The target was the DUF6292 domain-containing protein from Kutzneria, possibly a single domain of it.

Target sequence: MTIDPHSQSALGLGCYVAAVAEALQIPEHAVGFEVCELSSAYFALSVRSPNFPEHDLMLLWDERYGWSIGVETDPAALPVTLAYLGGDLLPDPESVREFVEDLVHSRYPGQPDPPRFTERATLPTRLTRYAVGVTRPPR

Starting antibody Fv, with heavy (HC) and light (LC) chains each numbered sequentially: VH: EVQLQESGPSLVKPSQTLSLTCSVTGDTKSAYSLSWIRKFPGNKLEYMGYIDYLGITDYHPSLKSRISITRDTSKNQHYLQLSSVTTEDTATYYCANSRLRYWGEGTLVTVSA VL: DIVLTQSPATLSVTPGDSVSLSCRASQSISDHLHWYQQKSHESPRLLIKYASSLGSGIPSRFSGSGSGTDFTLSINSVETEDFGMYFCQQSYSDPFTFGGGTKLEIK

Predicted complex (target, then binder):
Amino acid sequence: MTIDPHSQSALGLGCYVAAVAEALQIPEHAVGFEVCELSSAYFALSVRSPNFPEHDLMLLWDERYGWSIGVETDPAALPVTLAYLGGDLLPDPESVREFVEDLVHSRYPGQPDPPRFTERATLPTRLTRYAVGVTRPPR
Amino acid sequence: EVQLQESGPSLVKPSQTLSLTCSVTGDTKSAYSLSWIRKFPGNKLEYMGYIDYLGITDYHPSLKSRISITRDTSKNQHYLQLSSVTTEDTATYYCANSRLRYWGEGTLVTVSA
Amino acid sequence: DIVLTQSPATLSVTPGDSVSLSCRASQSISDHLHWYQQKSHESPRLLIKYASSLGSGIPSRFSGSGSGTDFTLSINSVETEDFGMYFCQQSYSDPFTFGGGTKLEIK
């Protein structure tokens, strides 16, 4: 388990996911994340790629492969991955937005194969950064 | 670290085909997908087109009849061809990643008799 | 194609001045507007993405604002290294297009 569910990094994952959702303008009910053996997040997108007009896109993150986009062609099966973002396990939210918008416009700037991130040990520290600077605005 | 480098002839005669290569290191994504941009004398930039990781291309409409963007992922290289060039195609040519965050050094191509 | 109009074409300032550069789009592009700097004999460098998000490693004296059709790049207290060309670029629709540029030069 890379992320302790009761830690600042677990809070950081929630804050990071919320920042990505805000950048994508996605409502909270379409977003979920889990802190577990392999932490992950998912975003139900209401948009489609022109190359896959019959299927809504799904935006996914996990701590092993980072961000990816797929389609769900069979509810009983795993989504078919269209692209991995690659490059960084924890890119800024606007980079994730760019990735989604590229796929919607049939521009696939990511990579076909899962990236290998060997720097996973820094993930908890990087996630904590998202929690430290985030306070509720005063009313 | 991403590195992009353009190469090819610096002088091309009118009516010939301009051919350039972009070599990529340090980024597996740019081995698959890349953009081409050119800068004319007078500092005007033109986005020429791109190729995505599926090999699908999208070209600037004004160039669509003359441009070809291809790649060889086993060599980490991308190729630009622009046919039927005129002196108006004289420019510095750049390759860049899909969101234009990393640019090559650029190569000046002069089209002259 | 979406046309981006940059103004002024040339801006002459003394180091230490604060300046604003304008980019106007021919139609709404939401916040899909990016700013680049290009110094002599260098490749373009991303400064601002999505109208207001600072690029990696870019000094905080650079900032961006705007949405829709009107966008501004601001440089607080211009430094000698900031002189050069500035371009805006839209990624709202294909093809991507650039503005005509603003030259920032020493007065």

All structures, and all verdicts on binding, were computed rather than measured.

The first variant combined HC p.Leu54Ile, HC p.Ser98Arg and LC p.Asp31Glu, replacing residues that contacted target Tyr108, Pro109 and Arg97, respectively. Its predicted binding was judged equivalent, and the parent was kept. The antibody docked differently, with HC Ile54 against target Arg129 and Tyr130 and the other new residues only grazing the surface, so the tie did not show that the original interface tolerated these changes.

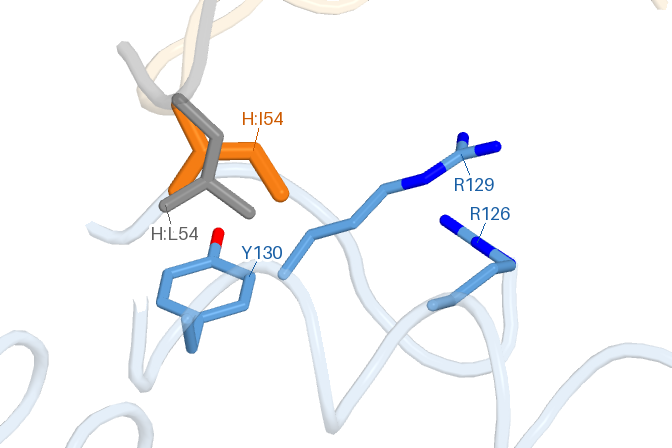
HC p.Leu54Ile near target Arg126, Arg129 and Tyr130, with the parent overlaid on the new pose (old side chain gray, new orange, target blue). Here and below, any dashes link polar atoms that lie close in one sampled model; the discussion ignores those that don't recur across predictions.

HC p.Tyr53Leu replaced a CDR-H2 residue that packed against target Ala83, Tyr108, Gln111 and Pro112 and hydrogen-bonded to the backbones of target Leu82 and Tyr108. Following this substitution, predicted binding was greatly reduced. No reliable pose emerged. Leucine probably lacked the reach, flat ring and hydroxyl that this site used.

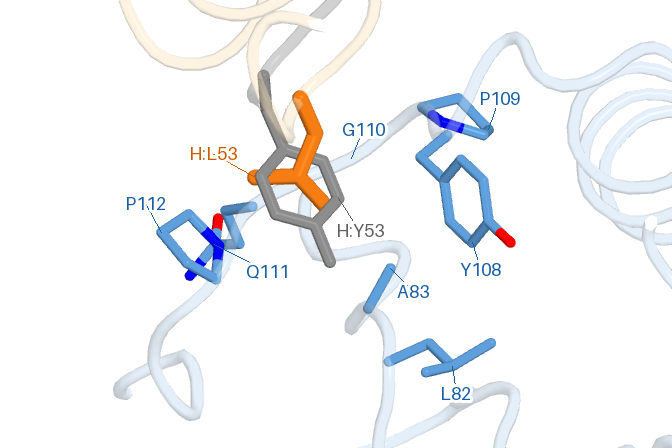
HC p.Tyr53Leu with target Leu82, Ala83 and Tyr108 through Pro112.

HC p.Tyr32Asn, p.Tyr50Asp and p.Ser98Asn were introduced together. HC Tyr32 and Ser98 had rested on target Pro112 and Pro109, while HC Tyr50 packed against target Arg107 and hydrogen-bonded to the target Ser106 backbone. Predicted affinity was flagged as sharply down, with no dependable pose. Loss of aromatic surface was a plausible cause, although no substitution was isolated.

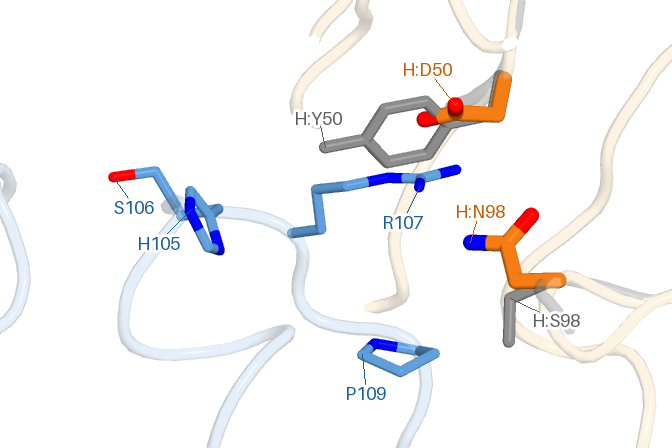
HC p.Tyr50Asp and p.Ser98Asn overlaid on the parent pose, near target Ser106, Arg107 and Pro109.

HC p.Tyr50Gln changed only the tyrosine beside target Ser106 and Arg107. Its predicted binding was judged far worse, and the complex could not be modelled confidently. Glutamine can hydrogen-bond, but presumably could not reproduce the ring's packing against the arginine.

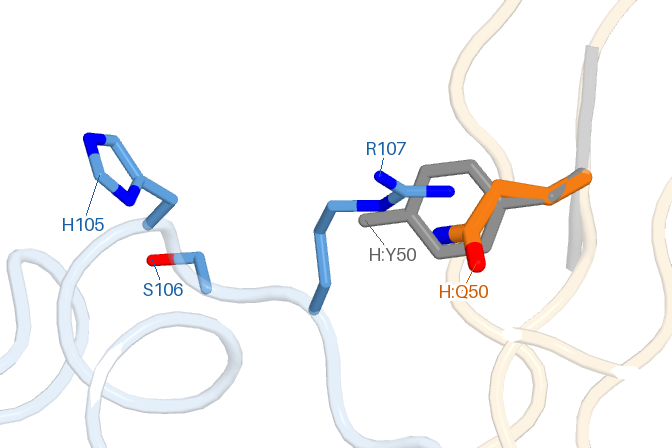
HC p.Tyr50Gln overlaid on the parent pose, near target His105, Ser106 and Arg107.

HC p.Tyr53Arg put a long, charged side chain in place of the ring contacting target Ala83, Tyr108 and Pro112. Modelled binding was severely weakened, and the pose was uncertain. Together with the leucine result, this suggested that neither length nor hydrophobicity could stand in for tyrosine's shape and hydrogen bonding.

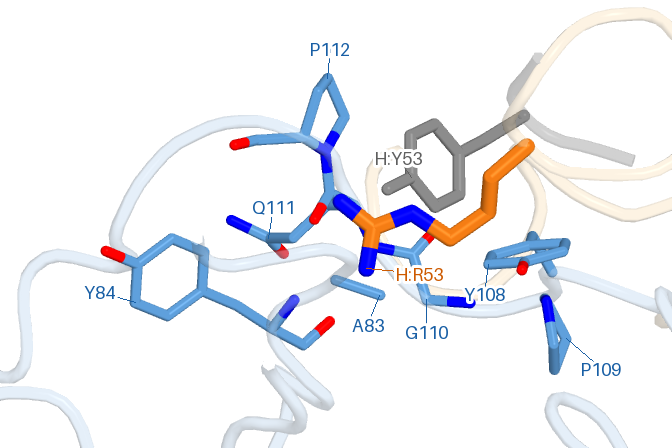
HC p.Tyr53Arg overlaid on the parent pose, near target Ala83, Tyr108 and Pro112.

HC p.Ser33Thr, HC p.Tyr50Phe and LC p.Asp31Ser altered the contacts with target Pro109, Ser106 and Arg107, and the salt bridge to target Arg97. Predicted affinity fell steeply, with no credible pose. The ring at HC 50 remained, so the missing hydroxyl, the lost charge or the added bulk at HC 33 could each have contributed.

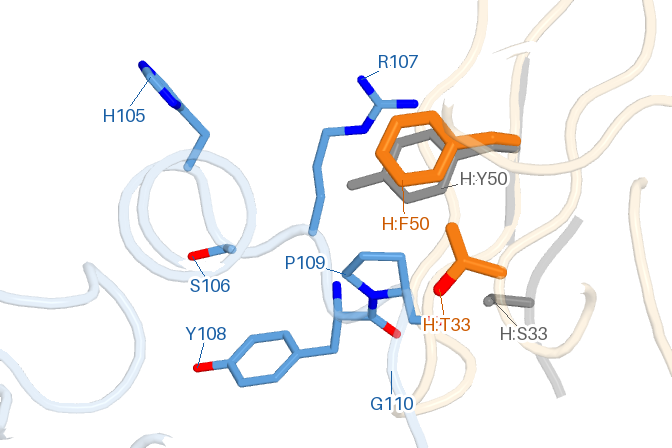
HC p.Tyr50Phe and p.Ser33Thr overlaid on the parent pose, near target His105 through Gly110.

The next variant carried HC p.Thr28Asn, HC p.Ser33Asn and LC p.Asp31Asn. HC Thr28 had no stable contact, HC Ser33 touched target Pro109, and LC Asp31 paired with target Arg97. Predicted binding was rated far below the parent's, and no placement was reliable. Crowding at HC 33 and neutralization of LC 31 were again possible causes.

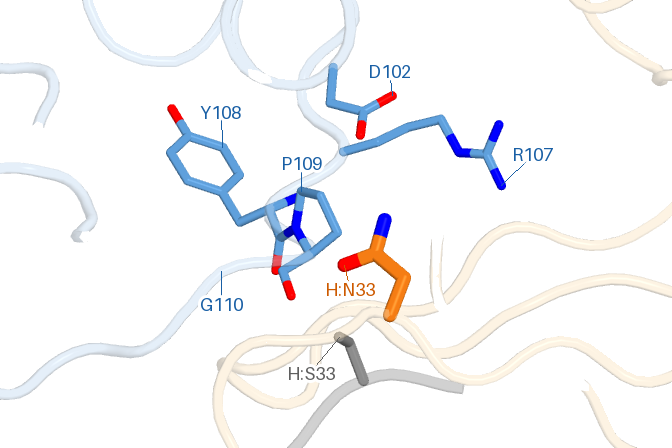
HC p.Ser33Asn overlaid on the parent pose, near target Arg107, Tyr108 and Pro109.

HC p.Leu54Arg was combined with LC p.Ser30Glu, p.Gly55Glu and p.Phe96Trp. HC Leu54 had packed against target Tyr108 and LC Phe96 against target Arg107; the other positions made no steady contact. Predicted binding was enhanced, and this variant became the parent. HC Arg54 retained its packing and added hydrogen bonds to target Asn51 and the Ser106 backbone, a plausible source of the gain. LC Trp96 stayed on target Arg107, LC Glu30 remained unengaged, and LC Glu55 lay near the like-charged target Asp92. Elsewhere, HC Arg99 gained a salt bridge to target Glu101, and HC Tyr32 left target Pro112.

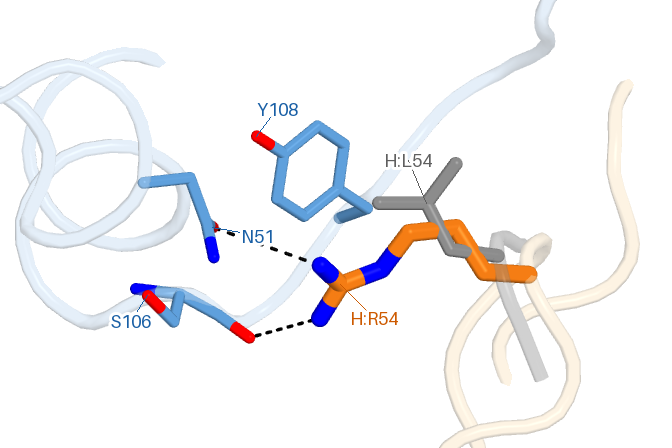
HC p.Leu54Arg with target Asn51, Ser106 and Tyr108.

HC p.Ser30Thr, LC p.Tyr50Leu and LC p.Asp94Glu followed. HC Ser30 had no stable contact, and LC Asp94 paired with target Arg107. LC Tyr50 lay against target Glu94, Arg97, Glu98 and Glu101, hydrogen-bonding to the last. Predicted affinity was flagged as up, and all three substitutions were carried forward. LC Leu50 kept the helix packing except at target Glu101, LC Glu94 preserved the salt bridge, and HC Thr30 brushed the target. HC Tyr32 regained target Pro112, and HC Arg99 switched a salt bridge from target Glu101 to Glu98, while HC Asp58 and Arg101 lost theirs. These mixed changes did not clearly explain the gain.

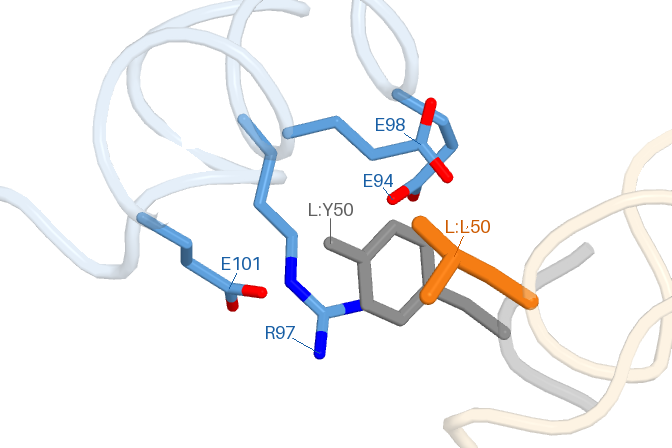
LC p.Tyr50Leu with target Glu94, Arg97, Glu98 and Glu101.

HC p.Lys29Gly removed a CDR-H1 side chain that packed against target Gln111 and formed a salt bridge with target Asp113. Its predicted binding was judged better, making it the new parent. The HC Gly29 backbone and HC Thr28 both hydrogen-bonded to target Gln111, although HC Ser33 lost a hydrogen bond to the target Tyr108 backbone. Glycine's small size and flexibility may have let the loop settle more favorably.

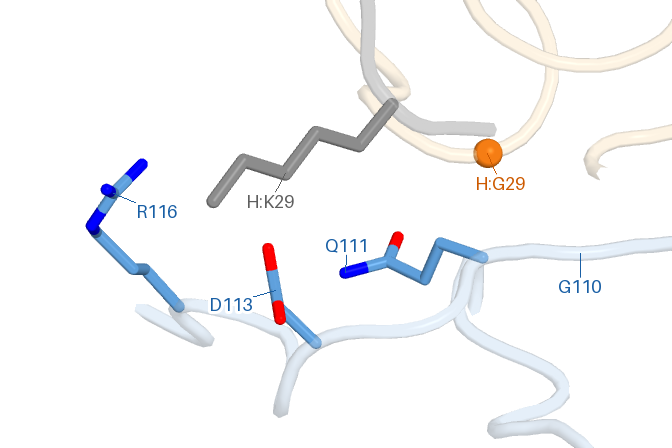
HC p.Lys29Gly with target Gly110, Gln111, Asp113 and Arg116.

HC p.Tyr32Phe and p.Tyr50Phe were paired with LC p.Asp31Ile and p.His32Trp. The tyrosines had packed against target Gln111, Pro112 and Arg107, while the LC residues made polar contacts with target Arg97 and Glu101. Following these substitutions, predicted binding was much reduced, without a trustworthy pose. Greasier side chains probably suited the charged helix poorly, though the lost hydroxyls could also have mattered.

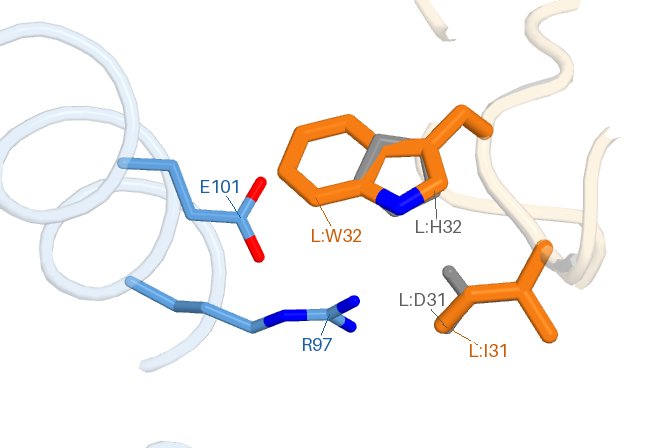
LC p.His32Trp and p.Asp31Ile overlaid on the parent pose, near target Arg97 and Glu101.

HC p.Ser33Val, p.Tyr50Asp, p.Arg54Pro and p.Arg99Asn were made together. HC Ser33 had grazed the target loop around Pro109, HC Tyr50 contacted target Arg107, HC Arg54 engaged target Asn51, Ser106 and Tyr108, and HC Arg99 formed salt bridges with target Glu98 and Asp102. Predicted affinity dropped sharply, and no convincing pose was found. With so many interacting groups removed, the loss could not be assigned to one.

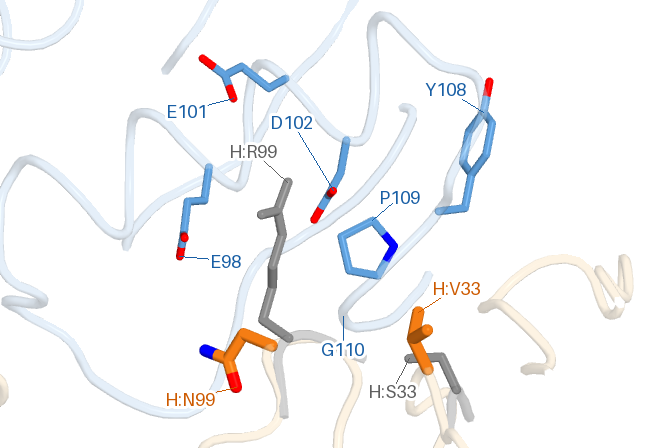
HC p.Arg99Asn and p.Ser33Val overlaid on the parent pose, near target Glu98, Asp102 and Pro109.

LC p.His32Arg replaced the CDR-L1 histidine that hydrogen-bonded to target Glu101. Its predicted binding was judged about equal, and the parent was retained. The arginine formed a salt bridge with target Glu101 but approached the like-charged target Arg97, and the HC Gly29 hydrogen bond disappeared. These effects may have cancelled.

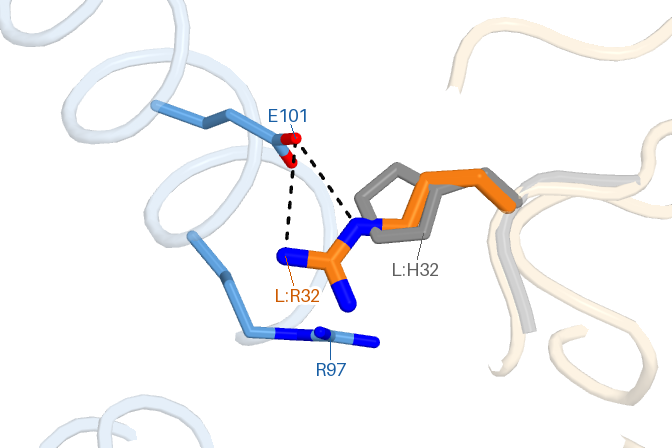
LC p.His32Arg with target Arg97 and Glu101.

HC p.Arg54Lys kept the charge of the residue contacting target Asn51, Ser106 and Tyr108. Following this substitution, predicted binding was reduced. Lysine packed against target Tyr108 but lost the hydrogen bonds, suggesting that arginine's guanidinium group contributed more than charge alone.

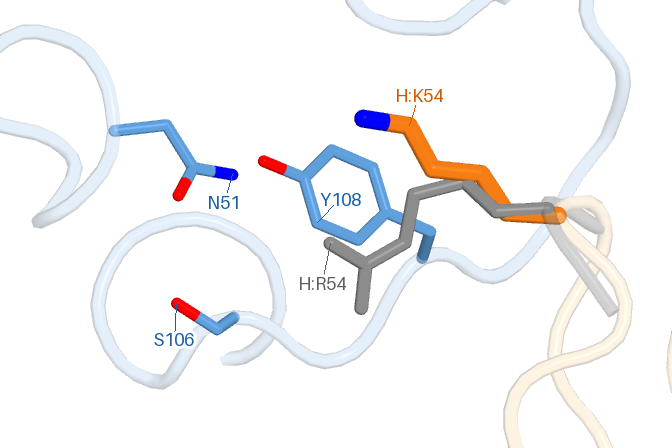
HC p.Arg54Lys with target Asn51, Ser106 and Tyr108.

HC p.Tyr53Arg was tested in the current parent, where the tyrosine kept its earlier contacts and also packed against target Leu82 and Gly110. Predicted affinity was flagged as far lower, with no reliable pose. The gains elsewhere apparently could not compensate for losing this ring.

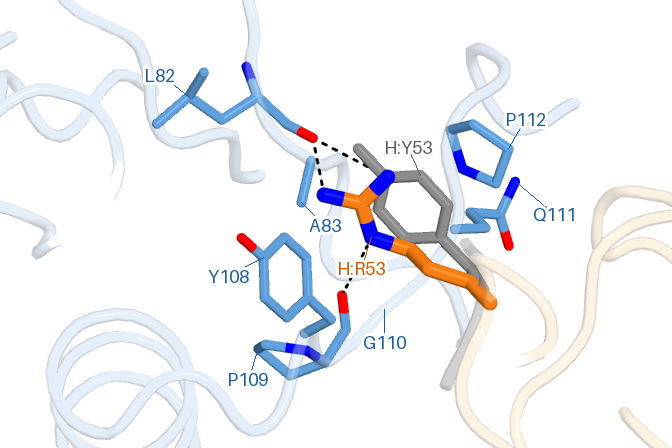
HC p.Tyr53Arg with target Leu82, Ala83 and Tyr108 through Pro112.

The best design carried HC p.Lys29Gly, p.Ser30Thr and p.Leu54Arg with LC p.Ser30Glu, p.Tyr50Leu, p.Gly55Glu, p.Asp94Glu and p.Phe96Trp. Its interface was modelled confidently, and its predicted binding far exceeded that of the starting antibody.

Final sequence: VH: EVQLQESGPSLVKPSQTLSLTCSVTGDTGTAYSLSWIRKFPGNKLEYMGYIDYRGITDYHPSLKSRISITRDTSKNQHYLQLSSVTTEDTATYYCANSRLRYWGEGTLVTVSA VL: DIVLTQSPATLSVTPGDSVSLSCRASQSIEDHLHWYQQKSHESPRLLIKLASSLESGIPSRFSGSGSGTDFTLSINSVETEDFGMYFCQQSYSEPWTFGGGTKLEIK

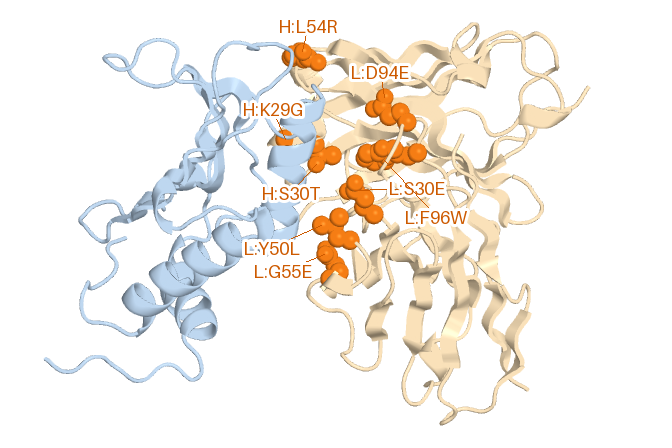
The final complex, with the target pale blue, the antibody pale orange and side chains differing from the start as orange spheres.

Overall, the predictions favored aromatic packing and hydrogen bonds along the target loop from Ser106 to Pro112. This meant tyrosine at HC 53 and HC 50, arginine rather than lysine at HC 54, and glycine rather than lysine at HC 29 beside target Gln111. LC Glu94 and Trp96 supplied an acid and a further ring for target Arg107, although neither was tested alone.

Around the charged target helix, the favored models placed complementary partners: LC Asp31 for target Arg97, HC Arg99 for target Glu98 and Asp102, LC Lys49 for nearby target Asp92, and histidine or arginine at LC 32 for target Glu101. Leucine was sufficient for packing at LC 50. The predictions argued most clearly against replacing HC Tyr53 or Tyr50. Enlarging HC Ser33 and removing the charge of LC Asp31 also accompanied large predicted losses, but only in combination with other substitutions.